A minibinder against a Kushneria hemerythrin-like protein

The binder covers a mostly helical face of a hemerythrin-like domain-containing protein from Kushneria, along with a loop near the end of the target chain. The surface is rich in arginine, with small alanines and a few histidines among the charges. All structures and binding outcomes here are computed, and none has been tested by experiment.

Target sequence: MLKLTQLRQDHAHMARLLHVLSLQHRYLVTGERPSFRLMREACDYIMDYMNDYIVPLETLCGNRLTERGAHSGQEVCELAGEYRELRQRLRHLEDDLDNILMDAIMPMTLFGERLKAYLDAHRHVLRIEREHLFPLLDAGMDEKEYVELRDTLPLQARTQLVRLQQEYPDLYAEFRDIRPAVA

Starting binder, 67 residues: NDSDKEFIKEALENSYFQIIEELFEEIDELEEKSDGSDSEAEELVEAIKELIHELEEAFYKVMDKLQ

The binder's first helix supplies most of the contacts, while its second reaches the target's Arg16, Arg26 and terminal loop. Each step mutates the working design, meaning the best binder so far, and is judged against it.

Swap in methionine in place of Phe17, and the binder is predicted to end up weaker. The phenyl ring, on the first helix, lies against the target's Arg8, Gln9 and Ala12. Methionine reaches the same residues, and the binder's Gln18 gains a hydrogen bond to Arg8, so the contacts alone do not explain the drop. A flat, rigid ring may fit here better than a flexible chain.

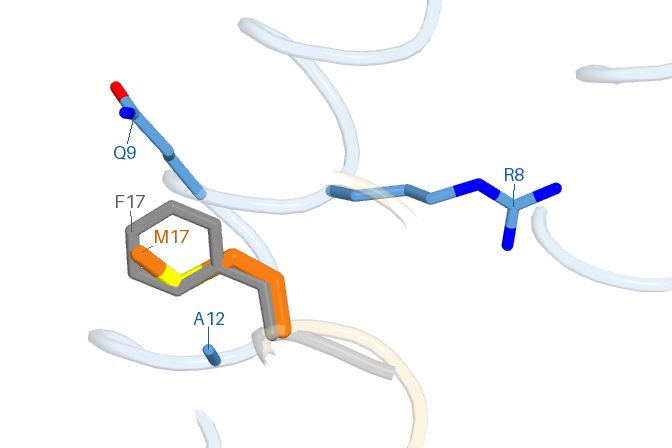
Methionine in place of Phe17 beside the target's Arg8, Gln9 and Ala12, with the old side chain gray, the new one orange and target residues blue. In every panel, a dashed line is a polar contact in that particular model; only those that persist from model to model count as bonds in the text.

Introducing aspartate in place of Glu21 and methionine in place of Glu32, both on the first helix, lowers the predicted affinity. Glu21 hydrogen bonds to the target's His11 and forms a salt bridge with Arg130. The shorter aspartate keeps the hydrogen bond but loses Arg130 and Ala15. Methionine gives up Glu32's salt bridge to the target's Arg123 and only grazes Lys116 and Asp120. Either lost charge pair could contribute.

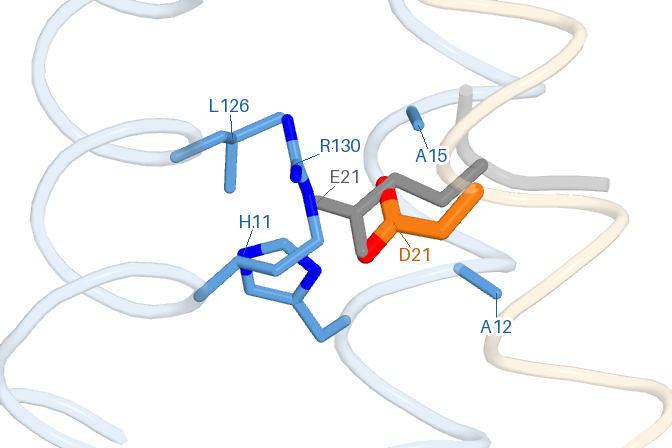
Aspartate in place of Glu21, with the target's His11, Ala12, Ala15 and Arg130.

With leucine in place of Glu21 and aspartate in place of Glu42, the modeled binding is far worse, and the binder has no reliable placement. Leucine cannot supply Glu21's polar bonds to the target's His11 and Arg130. On the second helix, aspartate shortens a side chain that pairs with the target's Arg26. Both are plausible costs, but there are no trustworthy new contacts to check.

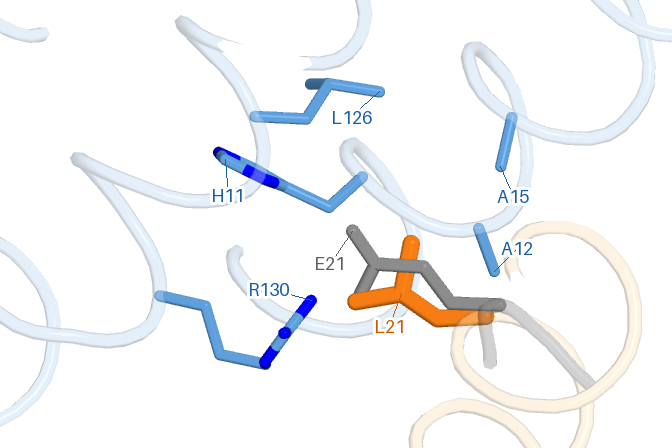
Leucine in place of Glu21, with the target's His11, Ala12, Ala15 and Arg130.

For alanine in place of Phe17 together with glutamine in place of Ile27, predicted binding deteriorates sharply. Alanine retains the target's Gln9 but loses Arg8 and Ala12. Position 27, further along the first helix, only brushes the target's His19 with either side chain. Contacts shift elsewhere too, including loss of the bridge from the binder's Glu42 to the target's Arg26. The missing ring is a likely cause, though glutamine could also disturb the binder's own packing.

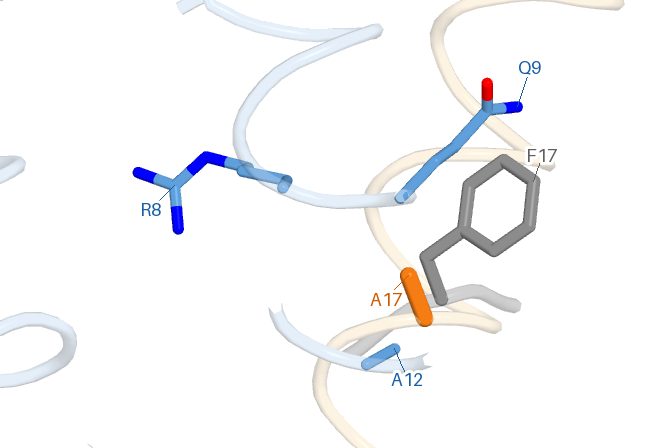
Alanine in place of Phe17, with the target's Arg8, Gln9 and Ala12.

If the binder is given glutamine in place of Glu10 and lysine in place of Phe24, it is expected to bind far worse. No dependable pose emerges. Glu10 has no lasting contact with the target, whereas Phe24, midway along the first helix, nestles among the target's Ala15, Arg16, His19 and Ile178. Lysine is the likelier culprit, since it removes a broad nonpolar surface and would bring positive charge near Arg16.

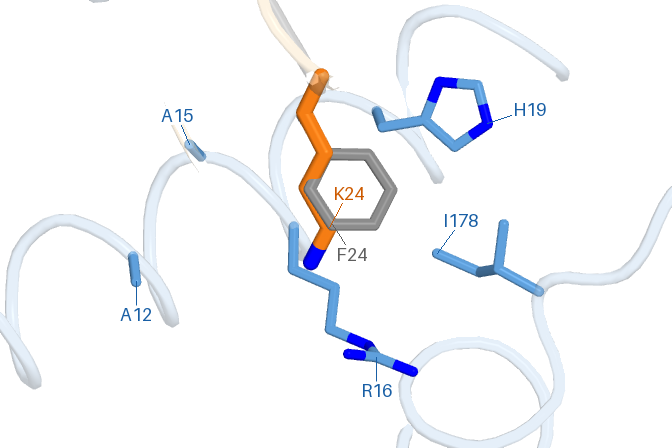
Lysine in place of Phe24, with the variant laid onto the earlier design's pose beside the target's Ala15, Arg16, His19 and Ile178.

Swap in proline in place of Gly36, and the model gives a stronger binder. In the loop between the binder's helices, glycine just skims the target's Arg26, while proline rests against Thr30. The binder's Gln18 gains a hydrogen bond to the target's Arg8 and its Glu29 a salt bridge to Arg127, although its Glu42 lets go of Arg26. Proline restricts the backbone and may steady the loop in a useful shape. This becomes the working design.

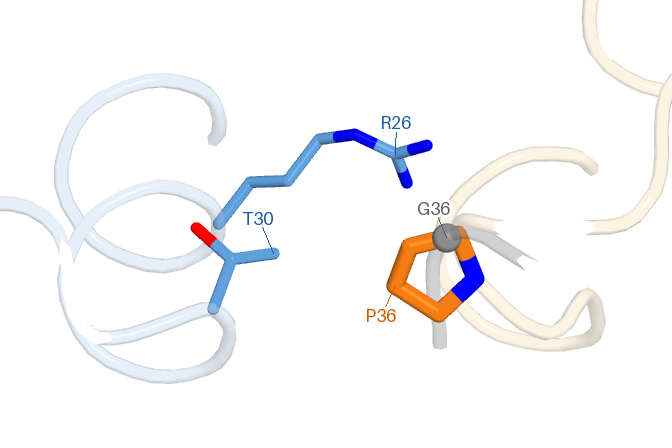
Proline in place of Gly36, with the target's Arg26 and Thr30.

Introducing arginine in place of Glu21 decreases the computed affinity. The binder adopts a different pose, and position 21 leaves the target's His11 and Arg130. The arginine hydrogen bonds to the backbone of the target's Arg176, but sits close to the like charges of Arg16 and Arg176. As a lone mutation, it suggests that the glutamate helps fix the helix in position.

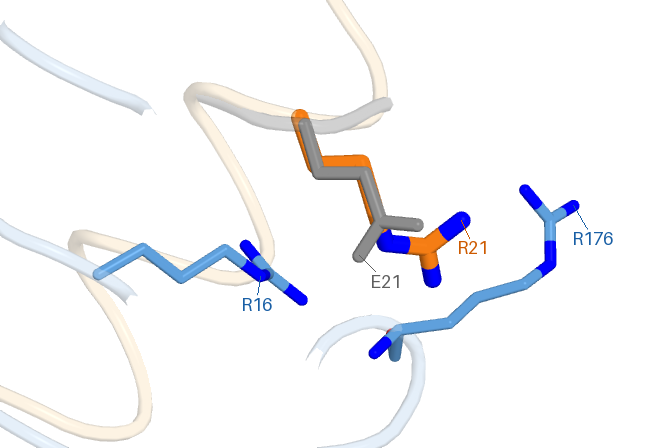
Arginine in place of Glu21 near the target's Arg16 and Arg176, with the old binder laid onto the new pose.

With aspartate in place of both Gln18 and Glu25 on the first helix, the prediction is worse than for the working design. Asp18 turns a hydrogen bond with the target's Arg8 into a salt bridge, and the binder's Asn14 picks up the target's Lys3. However, Glu25 spans the target's Arg127 and Arg130, while Asp25 holds only Arg130. The shorter reach may outweigh the gains, but the mutations are not tested separately.

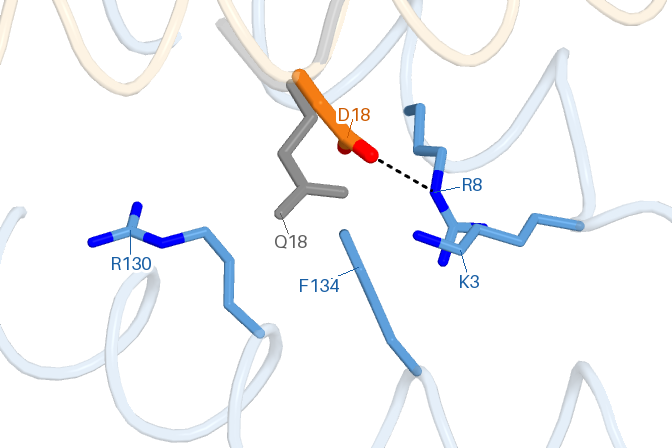
Aspartate in place of Gln18, with the target's Lys3, Arg8 and Arg130.

For glutamine in place of both Phe17 and Glu25, modeled binding falls steeply. Gln17 keeps the target's Gln9 and Ala12 but loses Thr5 and Arg8, which the ring touches in the working design. Gln25 trades salt bridges with the target's Arg127 and Arg130 for a hydrogen bond to Arg130. The binder's Gln18 also loses its bond to the target's Arg8. Reduced packing and lost charge pairing may both matter.

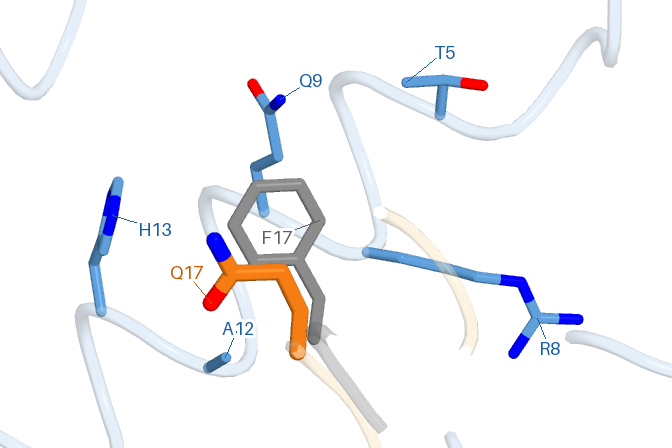
Glutamine in place of Phe17, with the target's Thr5, Arg8, Gln9 and Ala12.

Given leucine in place of Ile20 and aspartate in place of Glu22, the binder is expected to bind much more poorly, and its position becomes uncertain. On the first helix, Ile20 sits against the target's Ala12, and Glu22 by now pairs with Arg130. Both mutations preserve the chemical class, so the old contacts offer little explanation for so large an effect. Altered shape or aspartate's weaker preference for helices might be involved.

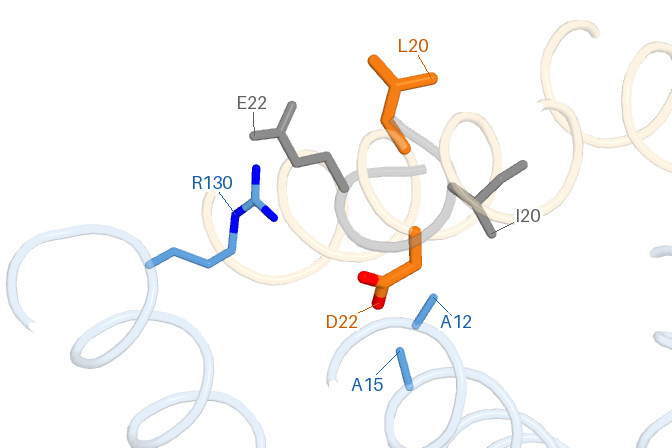
Leucine in place of Ile20 and aspartate in place of Glu22, with the target's Ala12, Ala15 and Arg130.

Swap in tryptophan in place of Gln18 and tyrosine in place of Glu32, and the binder comes out weaker in the model. Tryptophan leans on the target's Arg8 without glutamine's hydrogen bond. Tyrosine packs against and hydrogen bonds to the target's Lys116, but forfeits Glu32's salt bridges with Lys116 and Arg123. The binder's Glu29 also parts from the target's Arg127. The added bulk apparently fails to repay the lost polar contacts.

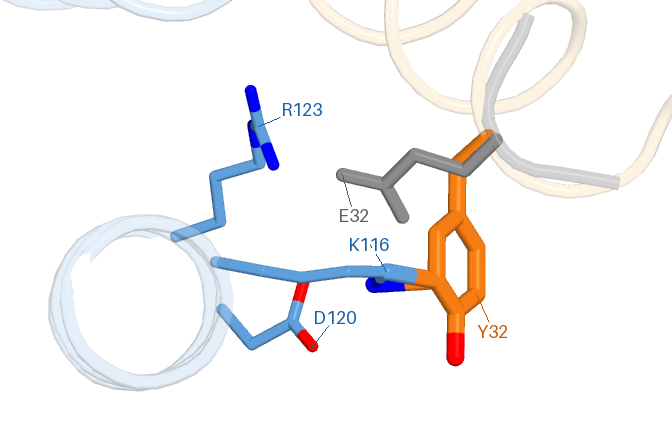
Tyrosine in place of Glu32, with the target's Lys116, Asp120 and Arg123.

Introducing arginine in place of Glu21 along with aspartate in place of Glu46 reduces the predicted affinity. The pose changes again, moving position 21 from the target's His11 and Arg130 to Arg16 and Arg176. On the second helix, Glu46 touches the target's Pro180 and hydrogen bonds to the backbone of Ala181, whereas aspartate finds no stable partner. Arginine alone already shifts the pose and fares worse, so aspartate's share is unclear.

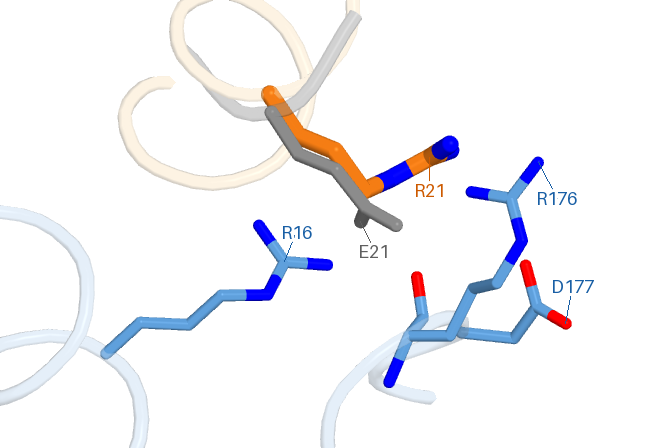
Arginine in place of Glu21 near the target's Arg16, Arg176 and Asp177, with the old binder laid onto the new pose.

With aspartate in place of Glu32, computed binding is about equivalent, and the working design keeps glutamate. Both acids form salt bridges with the target's Lys116 and Arg123, and both lie near the like charge of Asp120. At this end of the first helix, charge seems to matter more than length.

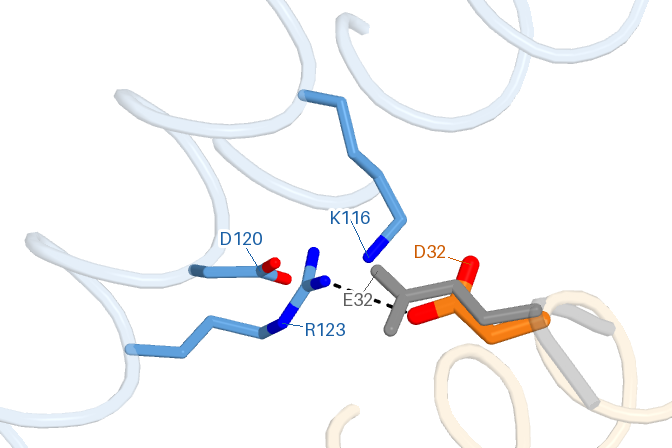
Aspartate in place of Glu32, with the target's Lys116, Asp120 and Arg123.

For leucine in place of Glu22 together with tyrosine in place of Asp28, predicted binding improves. Leucine lies against the target's Arg130 instead of pairing with its charge. Asp28, on the first helix, hydrogen bonds to the target's His19 and bridges to Arg123. Tyrosine instead packs against Ser22, Leu119 and Arg123 and hydrogen bonds to Asp120, including its backbone. The binder's Glu42 regains the target's Arg26, while its Glu32 loses Arg123. A ring with a polar tip plausibly suits this mixed patch, but neither mutation can be credited alone. Both enter the working design.

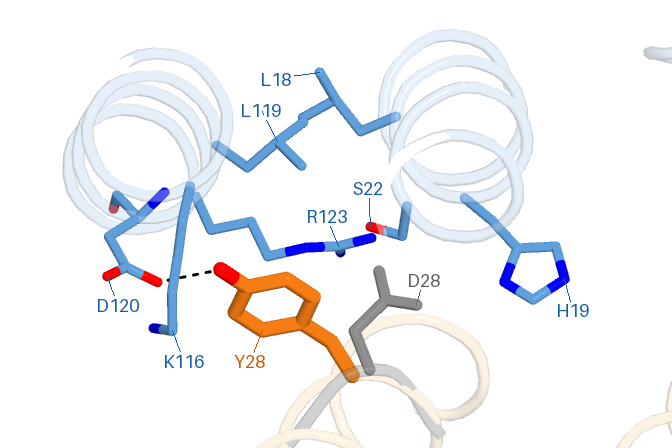
Tyrosine in place of Asp28, with the target's His19, Ser22, Leu119, Asp120 and Arg123.

If the binder is given tyrosine in place of Phe17, it is expected to bind about as before, so phenylalanine stays. Tyrosine preserves the packing against the target's Arg8, Gln9 and Ala12 and adds a hydrogen bond to Gln9 with no clear benefit. Alongside the methionine, alanine and glutamine variants, this suggests that the ring is the useful feature.

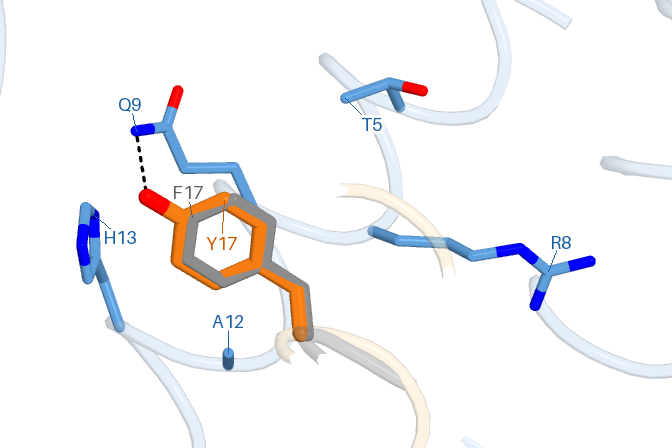
Tyrosine in place of Phe17, with the target's Arg8, Gln9 and Ala12.

Swap in tyrosine in place of Ile27 and tryptophan in place of Glu56, and the binder is predicted to be far weaker, with no well-defined pose. Tryptophan cannot make the salt bridge that Glu56, on the second helix, forms with the target's Arg16. Ile27 hardly meets the target's His19, and a larger ring there might crowd the binder's own helices. The cause remains unresolved.

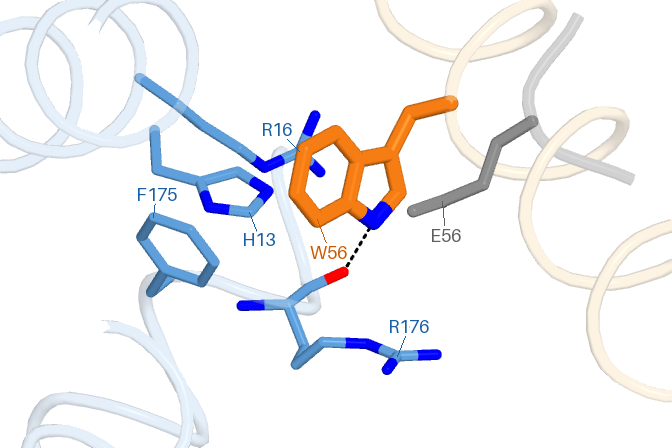
Tryptophan in place of Glu56, with the target's His13, Arg16, Phe175 and Arg176.

Introducing asparagine in place of Glu46 leaves the predicted affinity essentially unchanged, and the mutation is not carried forward. Asparagine keeps the hydrogen bond to the backbone of the target's Ala181 but loses Pro180, and the binder's Glu42 releases the target's Arg26. A neutral polar group appears sufficient here.

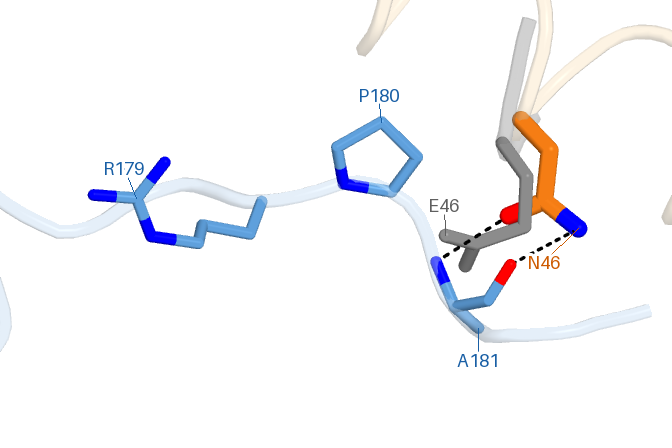
Asparagine in place of Glu46, with the target's Arg179, Pro180 and Ala181.

The best design overall carries leucine in place of Glu22, tyrosine in place of Asp28 and proline in place of Gly36. It is predicted to bind far better than the starting binder, and its interface is modeled with confidence.

Final binder: NDSDKEFIKEALENSYFQIIELLFEEIYELEEKSDPSDSEAEELVEAIKELIHELEEAFYKVMDKLQ

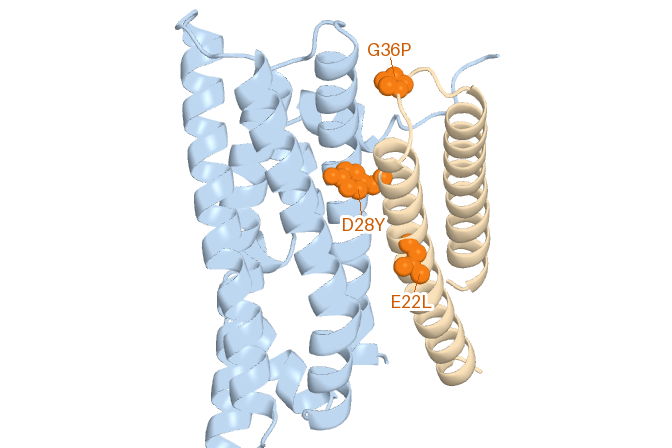
The whole final complex, with the target pale blue, the binder pale orange and the side chains that differ from the start as orange spheres.

Against this target, the predictions favor a first helix that combines aromatic rings with well-placed acids. Binder position 17 suits phenylalanine or tyrosine over the target's Arg8, Gln9 and Ala12. Position 21 suits glutamate, which reaches both His11 and Arg130. On evidence from paired mutations, the predictions also favor keeping the binder's Phe24 against the target's Ala15, Arg16, His19 and Ile178, and its Glu25 between Arg127 and Arg130. Leucine at binder position 22 and tyrosine at 28 are favored together. Proline at 36 helps, perhaps through loop shape, since it is not among the final design's steady contacts.

Position 32 accepts either acid and position 46 accepts asparagine. The predictions argue against losing the ring at 17 or reversing the charge at 21. Less certainly, they disfavor lysine at 24, shorter or uncharged side chains at 21 and 25, and disturbing the binder's Ile20, Ile27 or Glu56. An extra hydrogen bond or salt bridge does not by itself ensure better predicted binding.